# Substitutions in a nanobody designed against an Hpt domain

The target was an Hpt (histidine phosphotransfer) domain-containing protein from Rhabdonatronobacter sediminivivens. The site was almost entirely helical, combining exposed hydrophobic side chains with charged and polar ones.

Target sequence: METSGNHSDEPGFCRESLEEFVSVMGEARASEWLDALAERLSSAFEDRNGDPSEIRNMAHSTVSRAGTLGFMELANRCAKLEQAITRRRNYVEELEDVRDEARRVMNVLSRLRVDLKREMRPDDD

The starting binder was a 113-residue nanobody: DVQLQASGGGSVQAGGSLRLSCVASQNLDDLVPMGWYRQVPGSQRERVALIVEDYADYAGSVEGRFTISRDNAKNSIYLQMNNLKPEDSAVYYCRAVLNGFYWGQGTQVTVSS

A model of the two together, with the target as the first chain:
């Protein structure tokens, strides 16, 4: 059950990581964090001509948010984007990779948020 | 890539205390879940404590005796272990969750009767 790994092993979504987060923060706060991630991804990384330092900062903060909630492939791609910008390399491909994965994660988030809220509300009251 | 360095293990008599430290090679946002795990030879590694921001969760066997804390200025987390028991003897590992799981090398804790 437990996944022992590094960023080279990450498949895409790690439910174990989300479950650990829920054990610490509770289901209600986990739902809030999933909502916040979805809101962030709805507009993040859209401007290919944006300020590189702002793109780097968004990538950096998205690594921790996505990884915490189990979205390891998104976190991985954001880390590569951050690294490319930090090293002053061309980052067009890394930005596109992040944009692609963000779209996939948005679809997963819409289903996951519905499932999590359905399980929480009847029992928490 | 982040690297974690765990330290602070040692030998102590039952009822004693130890404090473990885990230093990350880079600044980690306090949103990054970090924690302590322990393993006795022949058994699976078990979760001892987790911390996310200022929230913590503990294994039932250590609740009330162990306290996890974070010092972001030092890129570190700690595990204060009080009222130690022989069954707490294990190799202790720290872990961080980023774009994957990152583990420190273990530090041995030995509690004698």
């Amino acid at each position: 059950m437990e996944t022992s790994g590094n960023h080279s092993d990450e498949p895409g979504f790690c439910r174990e990581s989300l479950e650990e987060f829920v054990s610490v923060m509770g289901e209600a706060r986990a739902s809030e964090w999933l909502d916040a991630l979805a809101e962030r991804l709805s507009s993040a990384f859209e401007d290919r001509n944006g300020d590189p330092s702002e793109i780097r900062n968004m990538a950096h903060s998205t690594v921790s948010r996505a990884g915490t909630l189990g979205f390891m492939e998104l976190a991985n791609r954001c880390a590569k984007l951050e690294q490319a910008i930090t090293r002053r390399r061309n980052y067009v491909e890394e930005l596109e990779d992040v944009r692609d994965e963000a779209r996939r994660v948005m679809n997963v988030l819409s289903r996951l948020r519905v499932d999590l809220k359905r399980e929480m509300r009847p029992d928490d009251d | 890539d982040v690297q974690l360095q765990a330290s602070g293990g040692g030998s102590v008599q039952a009822g004693g205390s130890l404090r473990l430290s885990c230093v990350a090679s880079q600044n980690l946002d306090d949103l990054v879940p970090m924690g302590w795990y322990r393993q006795v030879p022949g058994s699976q590694r078990e979760r001892v404590a987790l911390i996310v921001e200022d929230y913590a969760d503990y294994a039932g066997s250590v609740e009330g005796r162990f306290t996890i804390s974070r010092d972001n200025a030092k890129n570190s987390i700690y595990l204060q272990m009080n009222n130690l028991k022989p069954e707490d003897s294990a190799v202790y590992y720290c872990r961080a969750v980023l774009n994957g799981f990152y583990w420190g090398q273990g530090t041995q804790v030995t509690v004698s009767s």

All structures and outcomes here were computed, and none has been checked by experiment. Residues are numbered sequentially along each chain, without an antibody numbering scheme.

In the starting model, the binder's CDR1 lay against target Trp33 and Thr68, and its CDR2 covered target Glu20, Phe21, Val24, Met25 and Arg29. CDR3 reached from the target's N-terminal region to Met72, Ala75 and Asn76, while framework Tyr37 hydrogen-bonded to target Glu20. Each design was made from the running best and compared with it.

## Design 1: L98G and F101H

The predicted outcome for L98G with F101H, relative to the starting design, was a loss. In CDR3, position 98 only grazed target Gly67, Met72 and Ala75 with either residue. Phe101 had packed against target Thr3, Ser4, Cys14 and Met72; histidine kept only Met72 and added a hydrogen bond to Ser17. Lost packing or a floppier loop could have been responsible, and the pair was dropped.

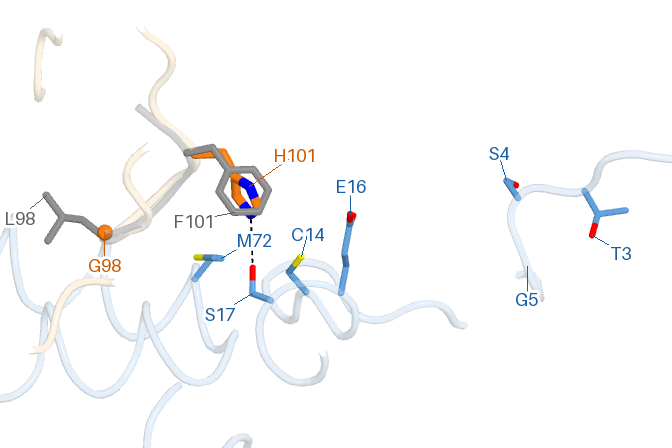
L98G and F101H near target Cys14, Ser17 and Met72, with old side chains in gray, new ones in orange and target residues in blue. Each close-up shows one of several predicted models, with close polar atoms joined by dashes; the description keeps to bonds found in a majority of the models.

## Design 2: R95W

Of the running best and the R95W variant, the better predicted binder was the running best, by far. Arg95 in CDR3 had formed a salt bridge with target Glu20, and with tryptophan the complex could not be modelled confidently. A bulky, neutral indole presumably made a poor partner for that carboxylate.

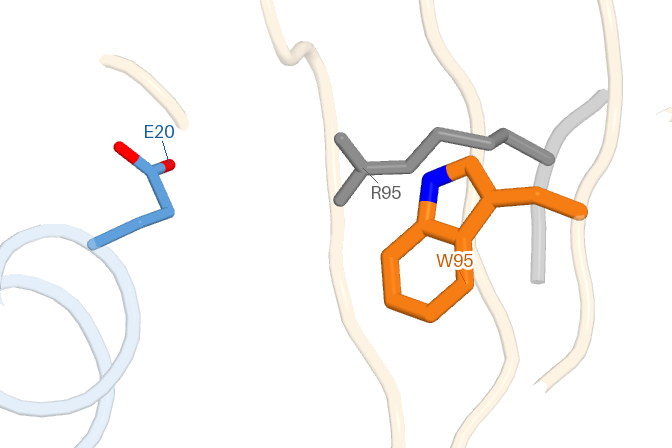
R95W beside target Glu20.

## Design 3: N99G

N99G made the nanobody bind less well in the prediction. Asn99 in CDR3 had rested on target Ala75 and Asn76, hydrogen-bonding to the latter. The glycine variant had no reliable pose, perhaps because it removed that side chain and loosened the loop.

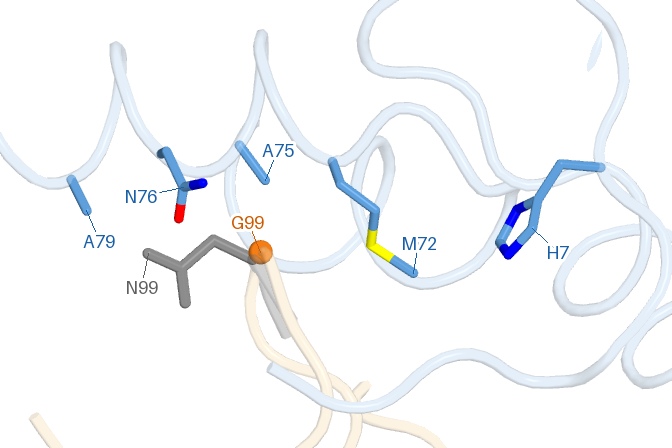
N99G near target Ala75 and Asn76.

## Design 4: V52T

After V52T, the binder was predicted to hold the target much more loosely than the running best did. Val52 in CDR2 had packed against target Phe21 and Met25, whereas threonine yielded no trustworthy placement. The two residues have nearly the same shape, so the likely cost was putting a hydroxyl against a hydrophobic patch.

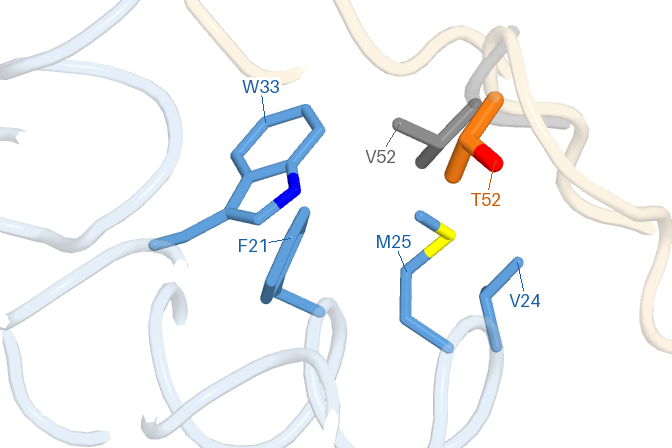
V52T, laid onto the earlier design's pose, with target Phe21, Val24, Met25 and Trp33.

## Design 5: F101D

F101D was expected to weaken binding. The phenyl ring had lain against target Thr3, Ser4, Cys14 and Met72, but aspartate made no lasting contact, although binder Leu31 picked up packing on target Arg65. A short, charged side chain probably suited this partly nonpolar surface poorly, with target Glu16 also nearby.

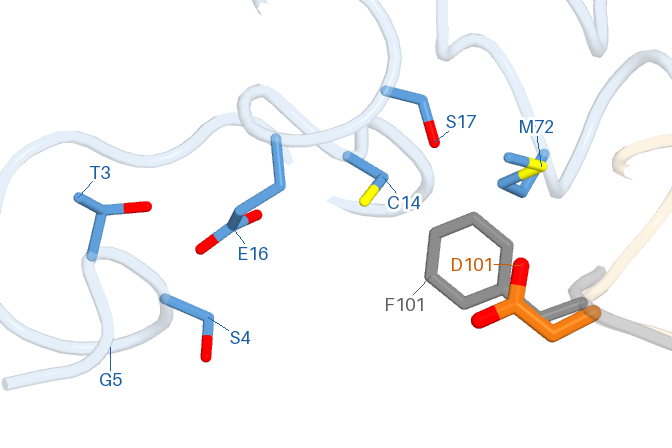
F101D near target Cys14, Glu16, Ser17 and Met72.

## Design 6: L31M and R95G

Against the running best, L31M with R95G came out as a large predicted loss. Leu31 in CDR1 had packed on target Trp33 and made a backbone hydrogen bond to Thr68, while binder Arg95 had paired with target Glu20. The variant could not be placed with confidence. Removing the salt bridge was the natural suspect, given design 2, but the methionine's share was not separated out.

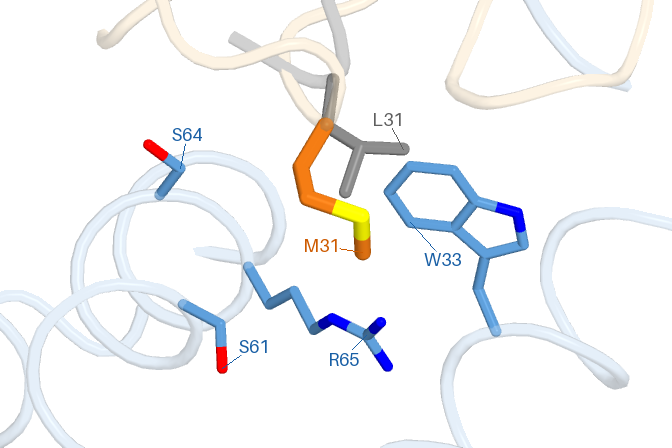
L31M near target Trp33, Ser64 and Arg65.

## Design 7: N99T

Between the running best and the N99T variant, the prediction favored the variant. Threonine kept the packing on target Ala75 and Asn76 but gave up asparagine's hydrogen bond, and binder Phe101 gained contact with target Ser17. The hydrogen bond thus seemed dispensable, though the contacts did not clearly explain the gain. N99T was carried forward.

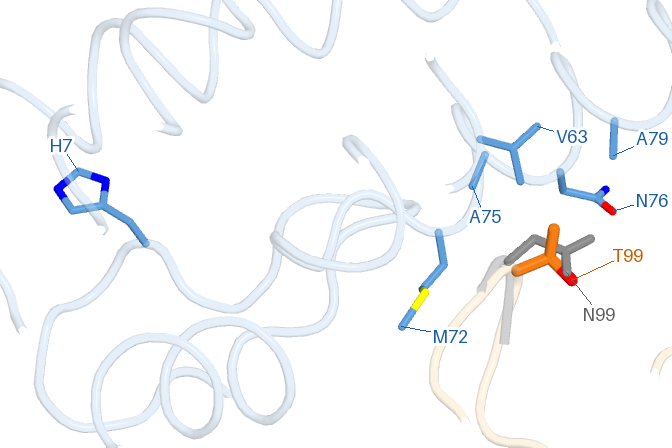
N99T near target Val63, Ala75 and Asn76.

## Design 8: V52W and F101R

Together, V52W and F101R made the nanobody a far poorer predicted binder. In the running best, Val52 sat against target Phe21, Val24 and Met25, and binder Phe101 against target Cys14, Glu16 and Ser17. No dependable pose emerged for the variant. Tryptophan may have been too large for valine's place, but the new charge at 101 could also have contributed.

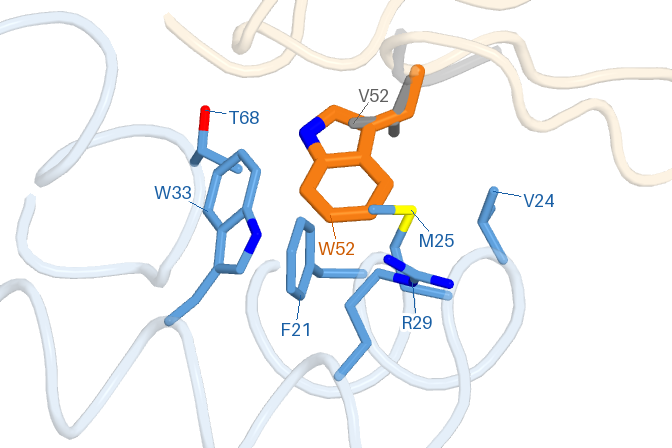
V52W, laid onto the earlier design's pose, with target Phe21, Val24, Met25 and Trp33.

## Design 9: T99A

With T99A, the modelled grip on the target was looser than that of the running best. Alanine still touched target Ala75 and Asn76, but neighboring binder Leu98 lost its packing on target Val63. A lone methyl group probably filled the space against this helix less well than threonine did.

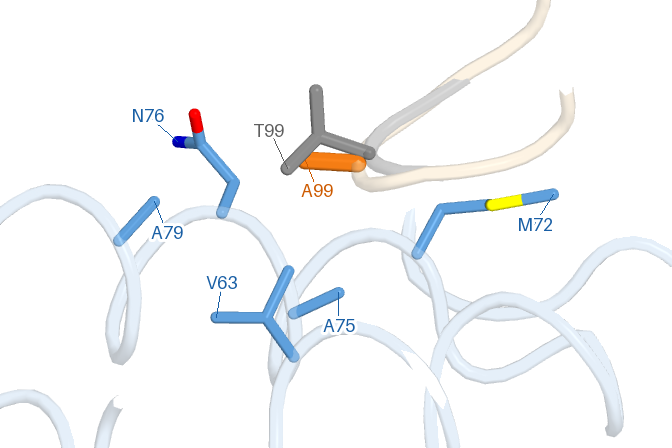
T99A near target Val63, Ala75 and Asn76.

## Design 10: A56I and T99L

A56I with T99L was expected to weaken binding severely. Ala56 in CDR2 had only brushed target Val24, while binder Thr99 had packed on target Ala75 and Asn76. With both enlarged, the pose became uncertain. Either side chain might have crowded the interface or distorted its own loop.

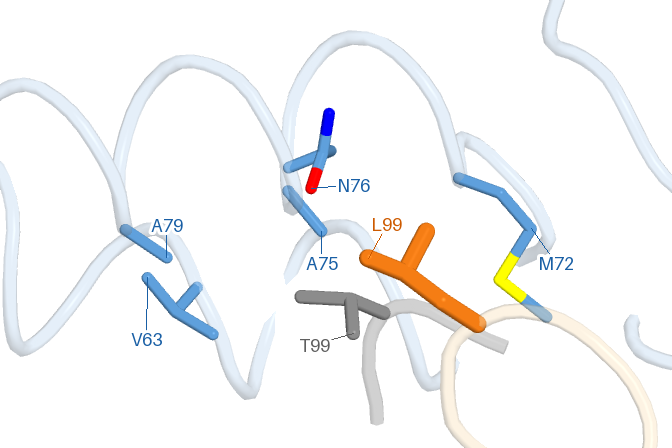
T99L, laid onto the earlier design's pose, near target Ala75 and Asn76.

## Design 11: L31A and Y55F

The computed outcome for L31A with Y55F, set against the running best, was a gain. Ala31 preserved leucine's packing on target Trp33 and the backbone hydrogen bond to Thr68. In CDR2, Phe55 still lay against target Met25 and Arg29, without tyrosine's hydrogen bond to the arginine. Neither the long aliphatic side chain nor the hydroxyl appeared necessary, but the contacts did not show which change helped. Both were carried forward.

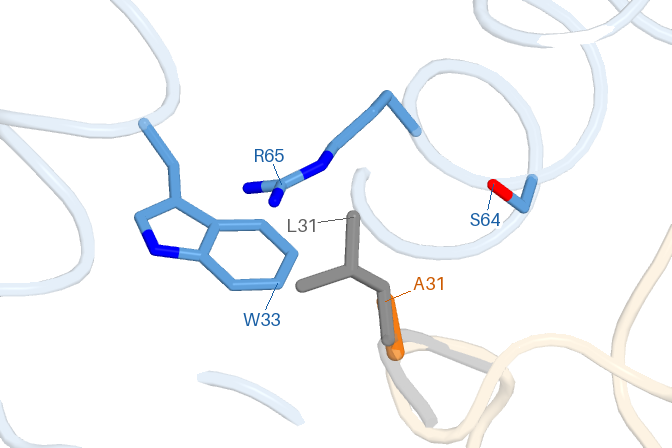
L31A near target Trp33, Ser64 and Arg65.

## Design 12: T99A and G100S

Of the running best and the variant carrying T99A and G100S, the stronger predicted binder was the running best. Ala99 kept target Ala75 but lost Asn76, and serine, like glycine, scarcely reached target Met72. Binder Leu98 and Phe101 came off target Val63 and Cys14, respectively, while binder Phe55 gained target Val24. As in design 9, CDR3 seemed less well seated with alanine, and serine did not rescue it.

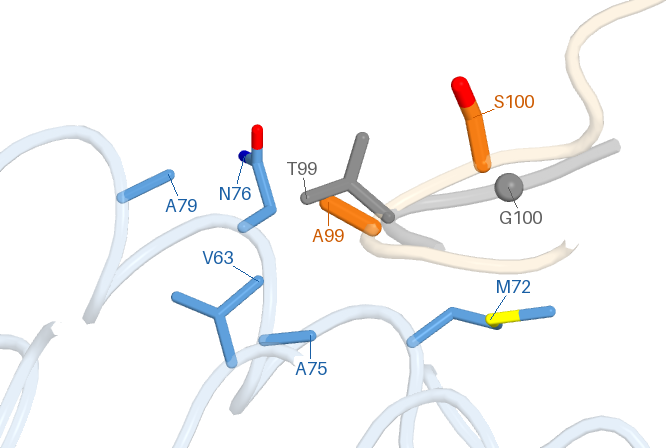
T99A and G100S near target Met72, Ala75 and Asn76.

## Design 13: P33L

P33L made the nanobody bind better in the model. Pro33 in CDR1 had packed on target Thr68; leucine did so too and added a backbone hydrogen bond to it. Proline lacks an amide hydrogen and restricts the main chain, so replacing it plausibly allowed that bond to form. Binder Val52 also gained target Trp33, while binder Leu98 lost target Val63. P33L joined the running best.

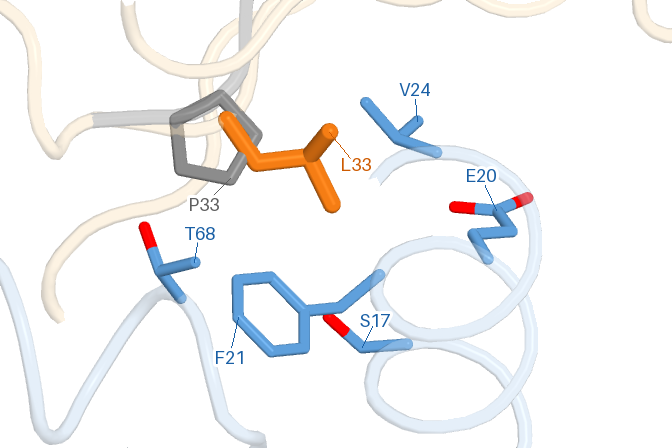
P33L near target Glu20, Phe21 and Thr68.

## Design 14: L33Y

After L33Y, the predicted hold on the target was far weaker than that of the running best. Tyrosine retained the packing and backbone hydrogen bond to target Thr68 and also reached Glu20, but binder Asp57 lost its hydrogen bond to target Ser23. The large ring may have crowded Glu20 and shifted CDR2, although these contacts hardly accounted for the size of the loss.

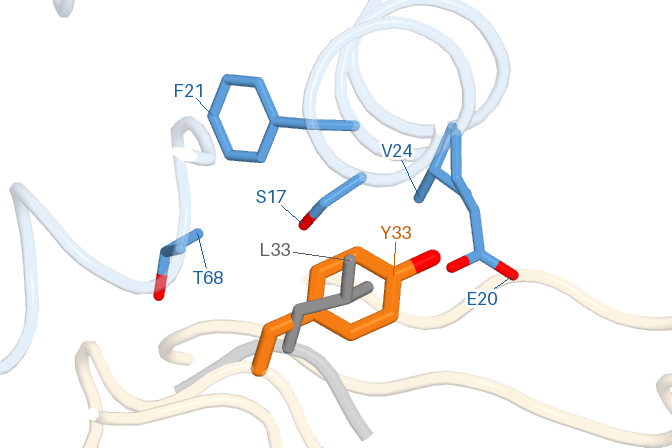
L33Y near target Glu20, Phe21 and Thr68.

## Design 15: T99N

The reversion T99N was expected to leave binding essentially as it was. Asparagine packed on target Ala75 and Asn76 and restored the hydrogen bond to Asn76, while binder Asp29 lost one to target Ser64. Threonine's advantage in design 7 therefore seemed to depend on the surrounding sequence. Thr99 stayed.

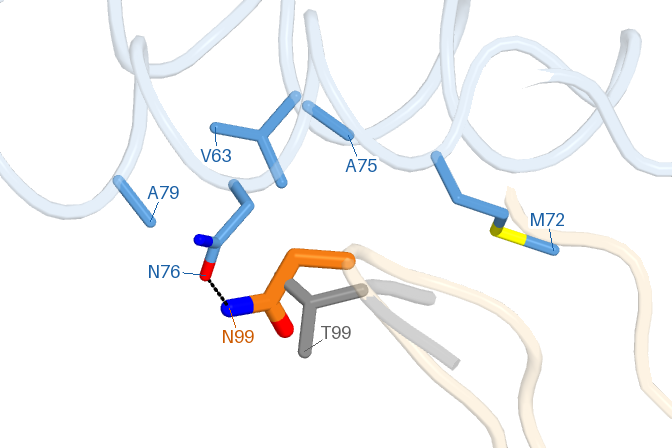
T99N near target Ala75 and Asn76.

## Design 16: F101H

Measured against the running best, F101H was a predicted wash. Phe101 had packed on target Ser17 and Met72, whereas histidine only skimmed those residues and Cys14. Binder Leu33 gained packing on target Glu20, and Leu98 on target Val63, perhaps compensating. This cast suspicion on L98G in design 1, though the background had since changed. Phe101 was retained.

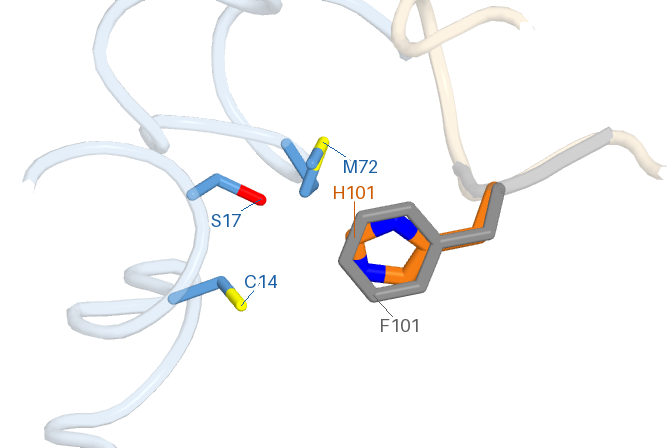
F101H near target Cys14, Ser17 and Met72.

## Design 17: L33I and L50Y

Between the running best and the variant with L33I and L50Y, the running best had the higher predicted affinity. Ile33 kept leucine's interactions with target Thr68 and also touched Glu20. Tyr50 in CDR2 packed on target Glu20 and Val24, as leucine had, and added a hydrogen bond to Glu20. However, binder Tyr37 and Asp57 lost their hydrogen bonds to target Glu20 and Ser23, respectively. Crowding around the glutamate was a plausible cause, but neither substitution was tested alone.

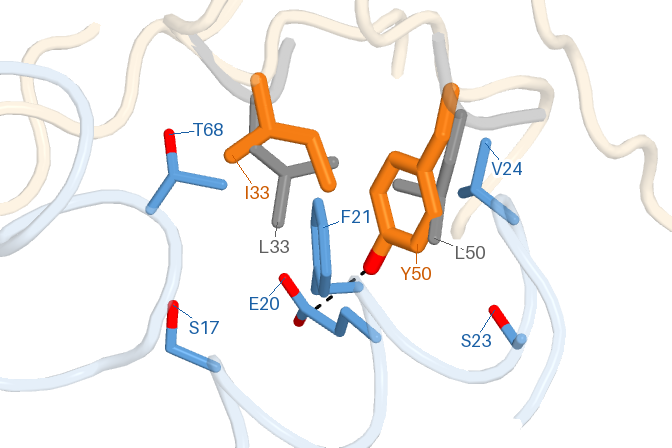
L33I and L50Y near target Glu20, Ser23, Val24 and Thr68.

## Design 18: L33A

L33A made no appreciable difference to predicted binding. Alanine kept both the packing and the backbone hydrogen bond to target Thr68, while binder Asp29 and Val52 gained packing on target Ser64 and Thr68, respectively. This suggested that the benefit of P33L had come mainly from freeing the backbone, with leucine's bulk adding little. Leu33 remained.

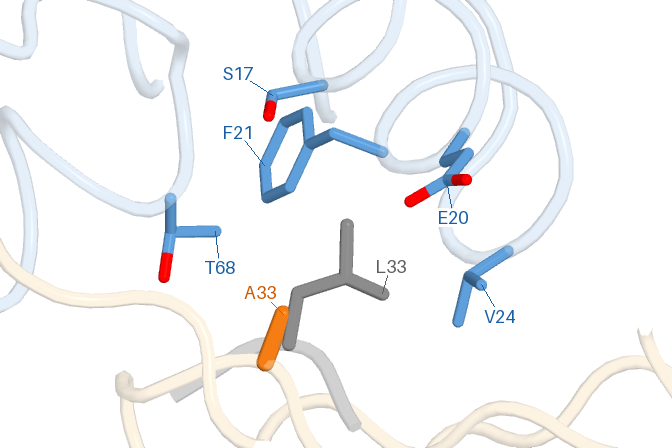
L33A near target Phe21 and Thr68.

## Design 19: F101M

With F101M, the binder was predicted to hold the target about as tightly as the running best did. Phenylalanine's packing on target Ser17 and Met72 gave way to glancing contact with Cys14 and Ser17. Close packing here apparently mattered little in this background, and the substitution was not adopted.

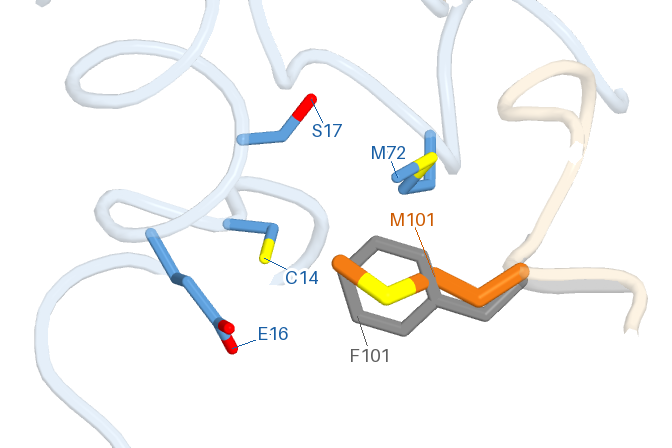
F101M near target Cys14, Ser17 and Met72.

## The final design and what the target wants

The best design overall was design 13, which carried L31A, P33L, Y55F and N99T. It had a confidently modelled interface and was predicted to bind far better than the starting nanobody.

Final sequence: DVQLQASGGGSVQAGGSLRLSCVASQNLDDAVLMGWYRQVPGSQRERVALIVEDFADYAGSVEGRFTISRDNAKNSIYLQMNNLKPEDSAVYYCRAVLTGFYWGQGTQVTVSS

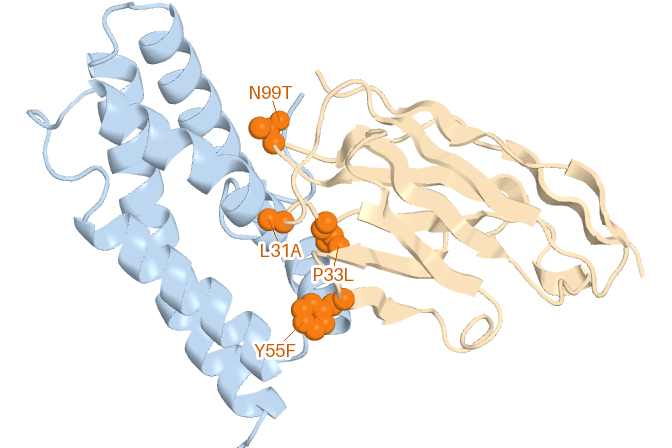
The final complex, with the target in pale blue, the binder in pale orange and side chains that differ from the start as orange spheres.

The predictions favored a charged anchor beside a hydrophobic patch. Binder Arg95 and Tyr37 engaged target Glu20, and both designs lacking the arginine fared much worse. Binder Val52 covered target Phe21, Val24, Met25 and Trp33, where a compact nonpolar side chain appeared to be needed. Binder Leu50 and Phe55 flanked it, the latter needing no hydroxyl against target Met25 and Arg29.

In CDR1, the models favored backbone hydrogen bonds from positions 31 and 33 to target Thr68, with alanine sufficient at 31 and leucine or alanine at 33. Around the edges, binder Asp29 and Asp57 hydrogen-bonded to target Ser64 and Ser23, and binder Glu53 paired with target Arg65, though these three binder residues were never varied. In CDR3, threonine or asparagine at 99 suited target Ala75 and Asn76, and the final background accepted neutral phenylalanine, histidine or methionine at 101.

The predictions argued against losing the charge at binder position 95, or placing a hydroxyl at 52, proline or tyrosine at 33, glycine or alanine at 99, or aspartate at 101. Added bulk near target Glu20 was also disfavored, even when it brought new contacts.